The binder covers a largely helical face of HPr, a bacterial phosphocarrier protein from the Terrabacteria group. Exposed hydrophobic side chains lie here beside small residues and charged ones, chiefly arginines. All structures and binding effects below are predictions from modelled interfaces, not measurements.

The target sequence is MRRFTYIVTDEMGIHARPAGALAREARKYSSRVTISAKGASKSAKDVFGLLGMGITRGMEITVSCEGPDEKQAAQELESFMERNL

The starting design, a 70-residue minibinder, is SYSERNEEEVLAFLRRALESGEIDVRELRYLFNLYAEAHGGRISPRLRREAEEIFEELRRLEEARRAANQ

Backbone model:
């Protein structure tokens, strides 16, 4: 398993456009990708689940990648979030 | 995860989007297609049918809004 944390900087948090972009990016990897924030956990590949988490600017999220490509998934997703969230 | 519970949550989101108008029909359809792809097309015929009805109604509302903004 590979894990990292990220503090959301997008002014509107993880709203429809970044949620869709994140879900599409996460689906590139066969590993399970889980987003956790203050007592809730959802698959990053489930766009409506992500939207339902209500992640806002300044919130710290934990991203967990578990599977055969978990190292690549974690590295690429951290870079993706820095560019897009 | 429970597929029936998950599909009801999706429908609830789509209905709220229809009511609020905060997400245009093109973007909402894109989000739904991402959801469907993530499930390998294993979505119920009911979800598929109800989502399309919501998309059509939202499209009609958007067209009416544009016409009324003369």
């Amino acid at each position: 398993m590979r894990r990292f944390t990220y503090i959301v900087t997008d002014e509107m948090g993880i709203h429809a456009r970044p949620a869709g972009a994140l879900a599409r990016e996460a689906r590139k990897y066969s590993s399970r990708v889980t987003i956790s924030a203050k007592g809730a956990s959802k698959s990053a590949k489930d766009v409506f689940g992500l939207l339902g988490m209500g992640i806002t600017r300044g919130m710290e999220i934990t991203v967990s990648c578990e599977g055969p490509d978990e190292k690549q998934a974690a590295q690429e997703l951290e870079s993706f979030m820095e560019r897009n969230l | 995860s429970y597929s029936e519970r998950n599909e009801e949550e999706v429908l609830a989101f789509l209905r709220r989007a229809l009511e609020s108008g905060e997400i245009d029909v093109r973007e909402l359809r894109y989000l739904f297609n991402l959801y469907a792809e993530a499930h390998g097309g294993r979505i119920s015929p009911r979800l598929r049918r109800e989502a399309e009805e919501i998309f059509e109604e939202l499209r009609r509302l958007e067209e009416a809004r544009r016409a009324a903004n003369q």

Initially, V10, F13 and L14 on the binder's first helix and L31 and Y35 on its second gather around target F48. Further contacts from the second helix reach target A16, G20, R24 and R27. Each variant is made from the incumbent, the best design so far, and mutations always refer to the binder.

L31N comes out behind in the prediction. The leucine sits against target A16 and F48, and with asparagine there is no reliable bound structure to inspect. A polar amide may be a poor substitute in this design's hydrophobic contact, so L31 stays.

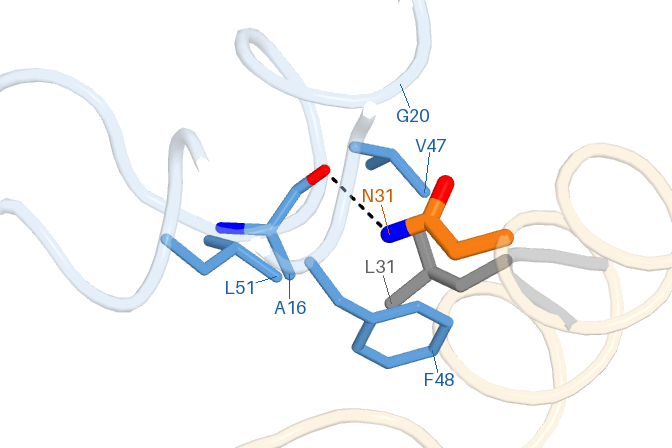
L31N near target A16, F48 and L51, with the old side chain gray, the new one orange and target residues blue. In every panel, a dashed line is a polar contact in that particular model; the discussion ignores those that don't recur across predictions.

N6K + Y35H + A64I gives a predicted gain and becomes the incumbent. On the first helix, N6 only grazes target D46, whereas the longer, positive lysine forms a salt bridge with it. H35 keeps the tyrosine's contact with target F48, and position 64, on the third helix, has no lasting target contact. The new charge pair is a plausible cause, though no mutation is isolated.

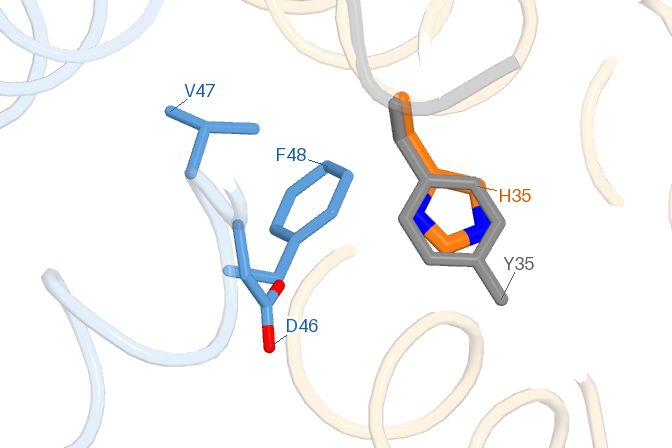
Y35H beside target D46, V47 and F48.

K6V + Y30E + L31I is expected to hurt badly, and no convincing complex emerges. Valine cannot keep the salt bridge to target D46, glutamate replaces a tyrosine hydrogen-bonded to target R24, and isoleucine reshapes the contact with target A16 and F48. Any of these could contribute.

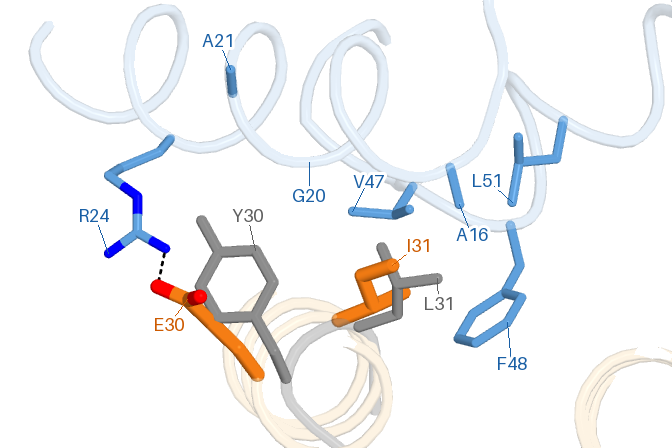
L31I and Y30E with target A16, G20, R24 and F48.

For L31W + L34E, the prediction is a large loss, with no dependable binding mode. Tryptophan may crowd the space beside target A16 and F48. Glutamate puts a charge where L34 rests on target G20, which has no side chain to pair with it.

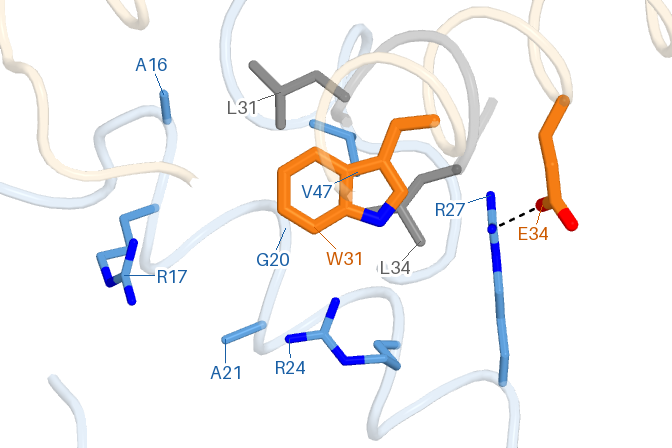
L31W and L34E near target A16, G20, R24 and R27.

E27L + H35L + E37R falls far behind in the prediction. In the incumbent, binder E27 pairs with target R17, binder E37 pairs with target R27, and H35 touches target F48. The variant's placement is uncertain, but removing one acid and reversing the other's charge plausibly suits these arginines poorly.

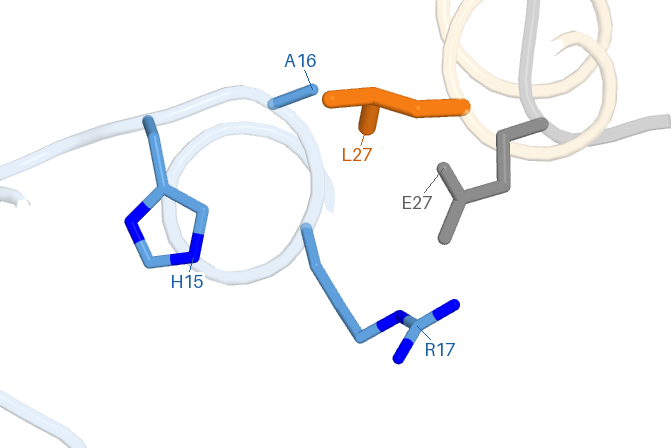
E27L, laid onto the incumbent's pose, near target H15, A16 and R17.

V10L + L31E + F32D brings a heavy predicted loss and cannot be placed with confidence. V10 and L31 both contact target F48, while F32 just brushes it. Two new carboxylates near an aromatic ring would probably be costly to shield from water, and losing F32 might also disturb the binder's fold.

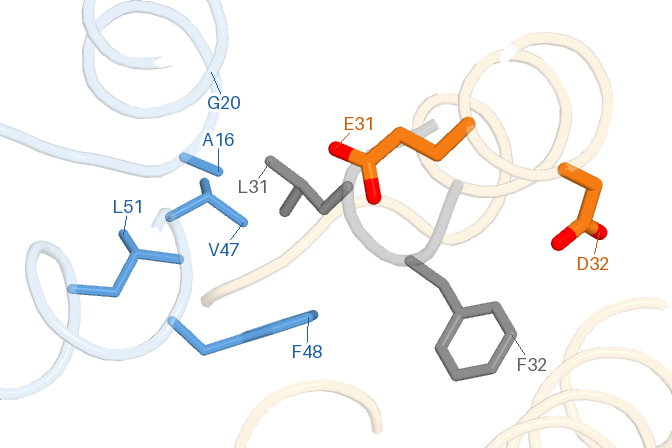
L31E and F32D, laid onto the incumbent's pose, around target A16, F48 and L51.

L14M + E27D comes out ahead in the prediction, and both mutations are carried forward. Flexible methionine preserves the contact with target F48. The shorter aspartate keeps the salt bridge to target R17 and also nestles against that residue. Elsewhere, binder Y30 gains target G20 and binder L31 gains target L51, while binder E37 loses its salt bridge to target R27. The helices may be seated more snugly, though neither mutation can take sole credit.

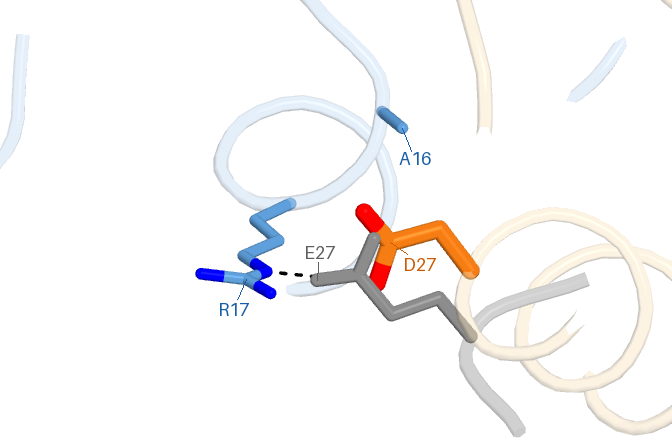
E27D beside target A16 and R17.

M14F + L34F is expected to hurt. F14 still meets target F48. F34 trades the leucine's contact with target G20 and backbone hydrogen bond to target R27 for packing against target A23, R24, R27 and V47. Binder L31 picks up target V47, but I23, in a binder loop, loses target A16. The bulkier rings may shift the binder: broader contact need not mean a better fit.

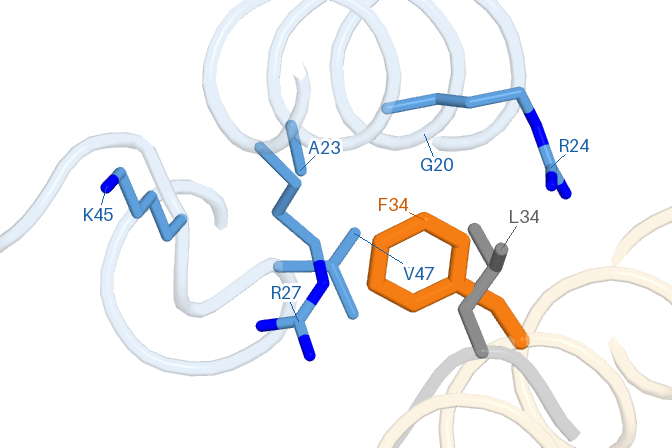
L34F among target G20, A23, R24, R27 and V47.

A large predicted loss follows M14W + H35T. Both original residues lie against target F48, and the variant yields no trustworthy complex. Tryptophan could be too large on one helix, or threonine too short on the other.

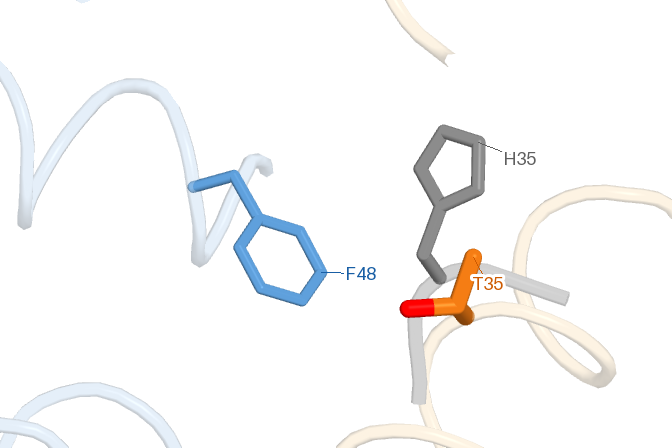
H35T next to target F48.

With F13Y + L31N, the design comes out behind in the prediction. Y13 retains the phenylalanine's contacts with target F48 and L51. N31 hydrogen-bonds to the backbone of target A16 and touches target V47 and F48, but gives up the leucine's packing on A16 and L51. The added polar groups may not repay the cost of burial in this setting.

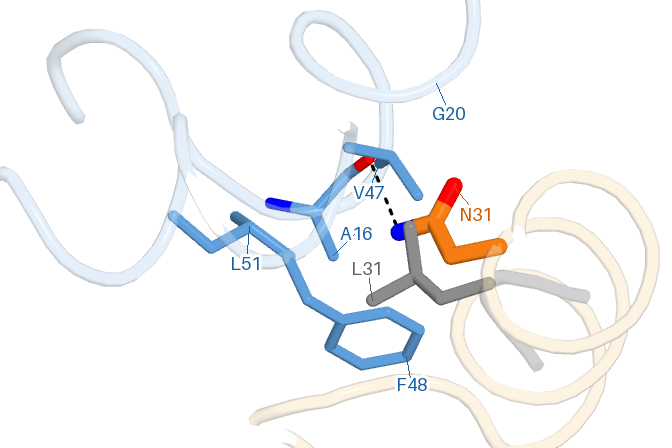
L31N with target A16, V47, F48 and L51.

L34T + H35R is expected to hurt severely, and its bound position is unresolved. Threonine shortens the side chain covering target G20, while arginine brings a long, charged group to the site beside target F48. This pair cannot tell us which matters more.

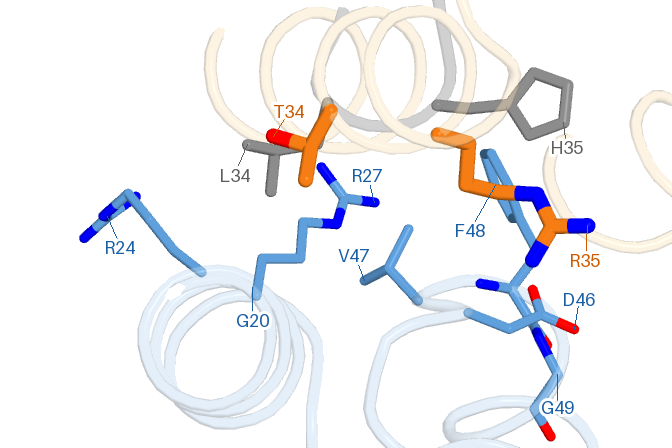
L34T and H35R, laid onto the incumbent's pose, near target G20, R27 and F48.

F13I + A38G earns a predicted gain and takes over as incumbent. Isoleucine maintains contact with target F48 and L51, so an aromatic ring appears unnecessary here. Position 38, on the second helix, only skims target R27 before and after. Binder E9 gains a salt bridge to target K42, while binder D27 loses its packing on target R17 and binder L31 leaves target L51. The smaller side chains may allow a useful repositioning.

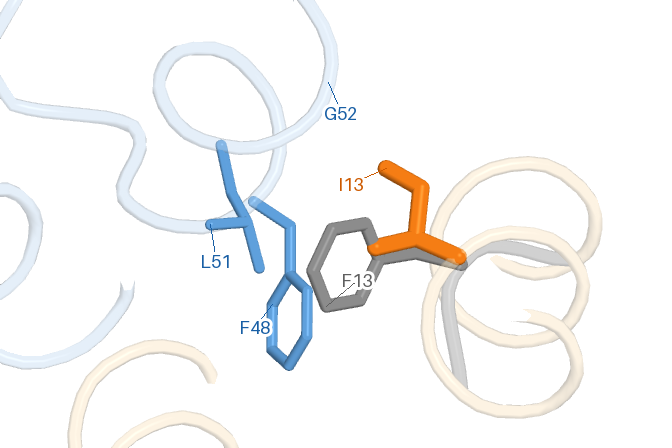
F13I beside target F48, L51 and G52.

H39V is expected to help and is kept. Neither residue at this second-helix position makes persistent contact with the target, although binder D27 regains its packing on target R17. The effect is presumably indirect, and the contacts do not explain how it arises.

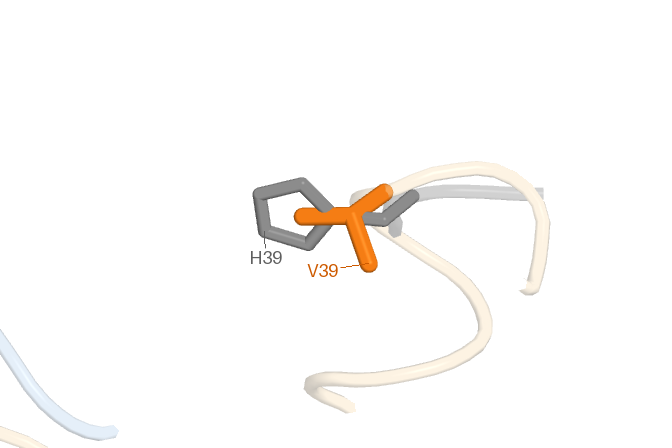
H39V, with no target residue close enough to be drawn.

V10I + Y30E comes out about level in the prediction, so the incumbent stands. Isoleucine touches target F48 as valine does, and glutamate replaces the tyrosine's hydrogen bond to target R24 with a salt bridge. Either kind of partner seems to suit that arginine, a reason not to blame Y30E alone for the earlier loss.

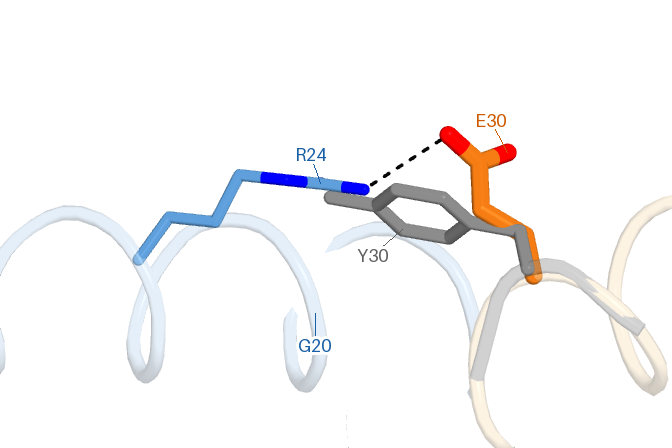
Y30E near target G20 and R24.

A68L leaves the prediction essentially unchanged and is not adopted. Like the alanine, this third-helix leucine forms no regular contact with the target, so its extra hydrophobic surface apparently has nothing there to cover.

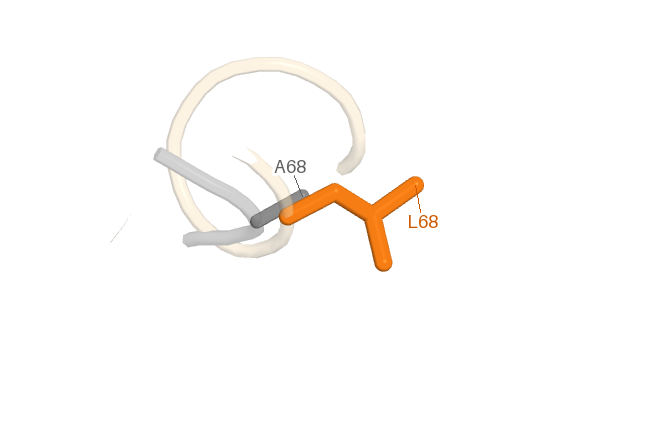
A68L, with no target residue near enough to appear.

V10I + L31N + A68L also roughly ties in the prediction, leaving the incumbent in place. I10 stays against target F48 and L68 stays out of the interface. N31 again exchanges packing on target A16 for a backbone hydrogen bond, while touching target V47 and F48. Asparagine is tolerated here despite its earlier losses, so its effect seems to depend on the surrounding residues.

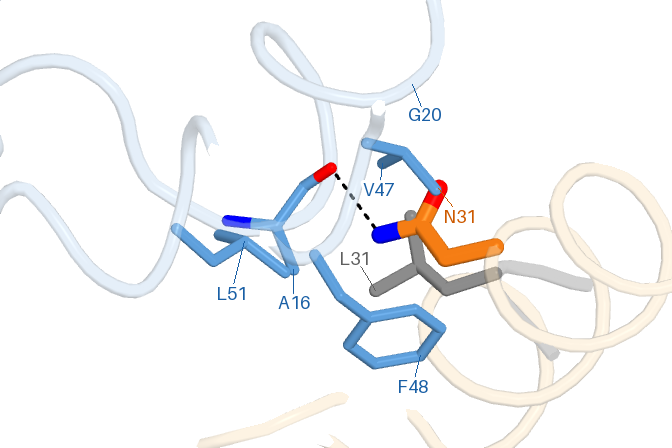
L31N among target A16, G20, V47 and F48.

E9N + V10A + L34F produces a steep predicted loss, without a credible bound structure. Asparagine removes the charge that pairs with target K42, and alanine offers less surface to target F48. Phenylalanine may again be too bulky where leucine lies on target G20 and R24. Their effects cannot be separated.

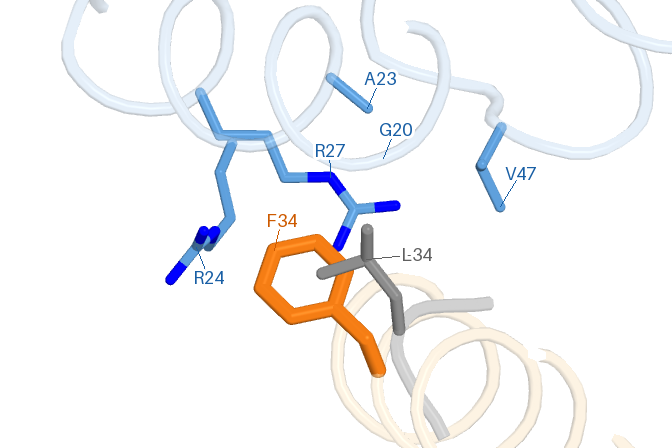
L34F, laid onto the incumbent's pose, near target G20, A23, R24 and R27.

H35R alone lands far behind in the prediction, with no reliable placement. Histidine, like the original tyrosine, offers target F48 a flat ring, whereas arginine is long, flexible and charged. That mismatch may explain the loss, and this mutation could suffice to account for the result of L34T + H35R.

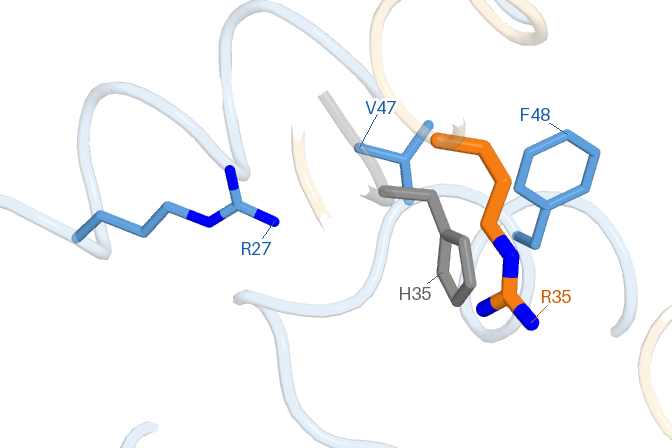
H35R with target R27, V47 and F48.

The best design overall carries N6K + F13I + L14M + E27D + Y35H + A38G + H39V + A64I. It comes out far ahead of the start in the prediction, with a confidently modelled interface.

Its sequence is SYSERKEEEVLAIMRRALESGEIDVRDLRYLFNLHAEGVGGRISPRLRREAEEIFEELRRLEEIRRAANQ

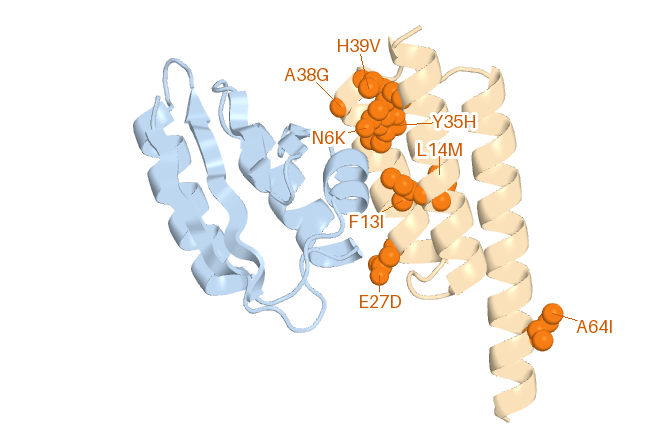
The final complex, with the target pale blue, the binder pale orange and side chains that differ from the start as orange spheres.

The predictions favor a binder that surrounds target F48 from two helices. Medium-sized hydrophobic side chains suit binder positions 10, 13 and 14, with 13 also reaching target L51. Position 35 does well with a ring, tyrosine or histidine. Leucine at 31 covers target A16 and F48, with asparagine tolerated in just one setting, and binder I23 adds contact with A16. Leucine at 34 fits over target G20 and R24.

Around this core, the predictions favor complementary polar partners: binder K6 for target D46, binder E9 for target K42, binder D27 for target R17, and tyrosine or glutamate at binder position 30 for target R24. The clearest thing to avoid is arginine at 35. Large aromatics at 14, 31 or 34 and acids at 31, 32 or 34 also accompany predicted losses, though only in combination with other mutations.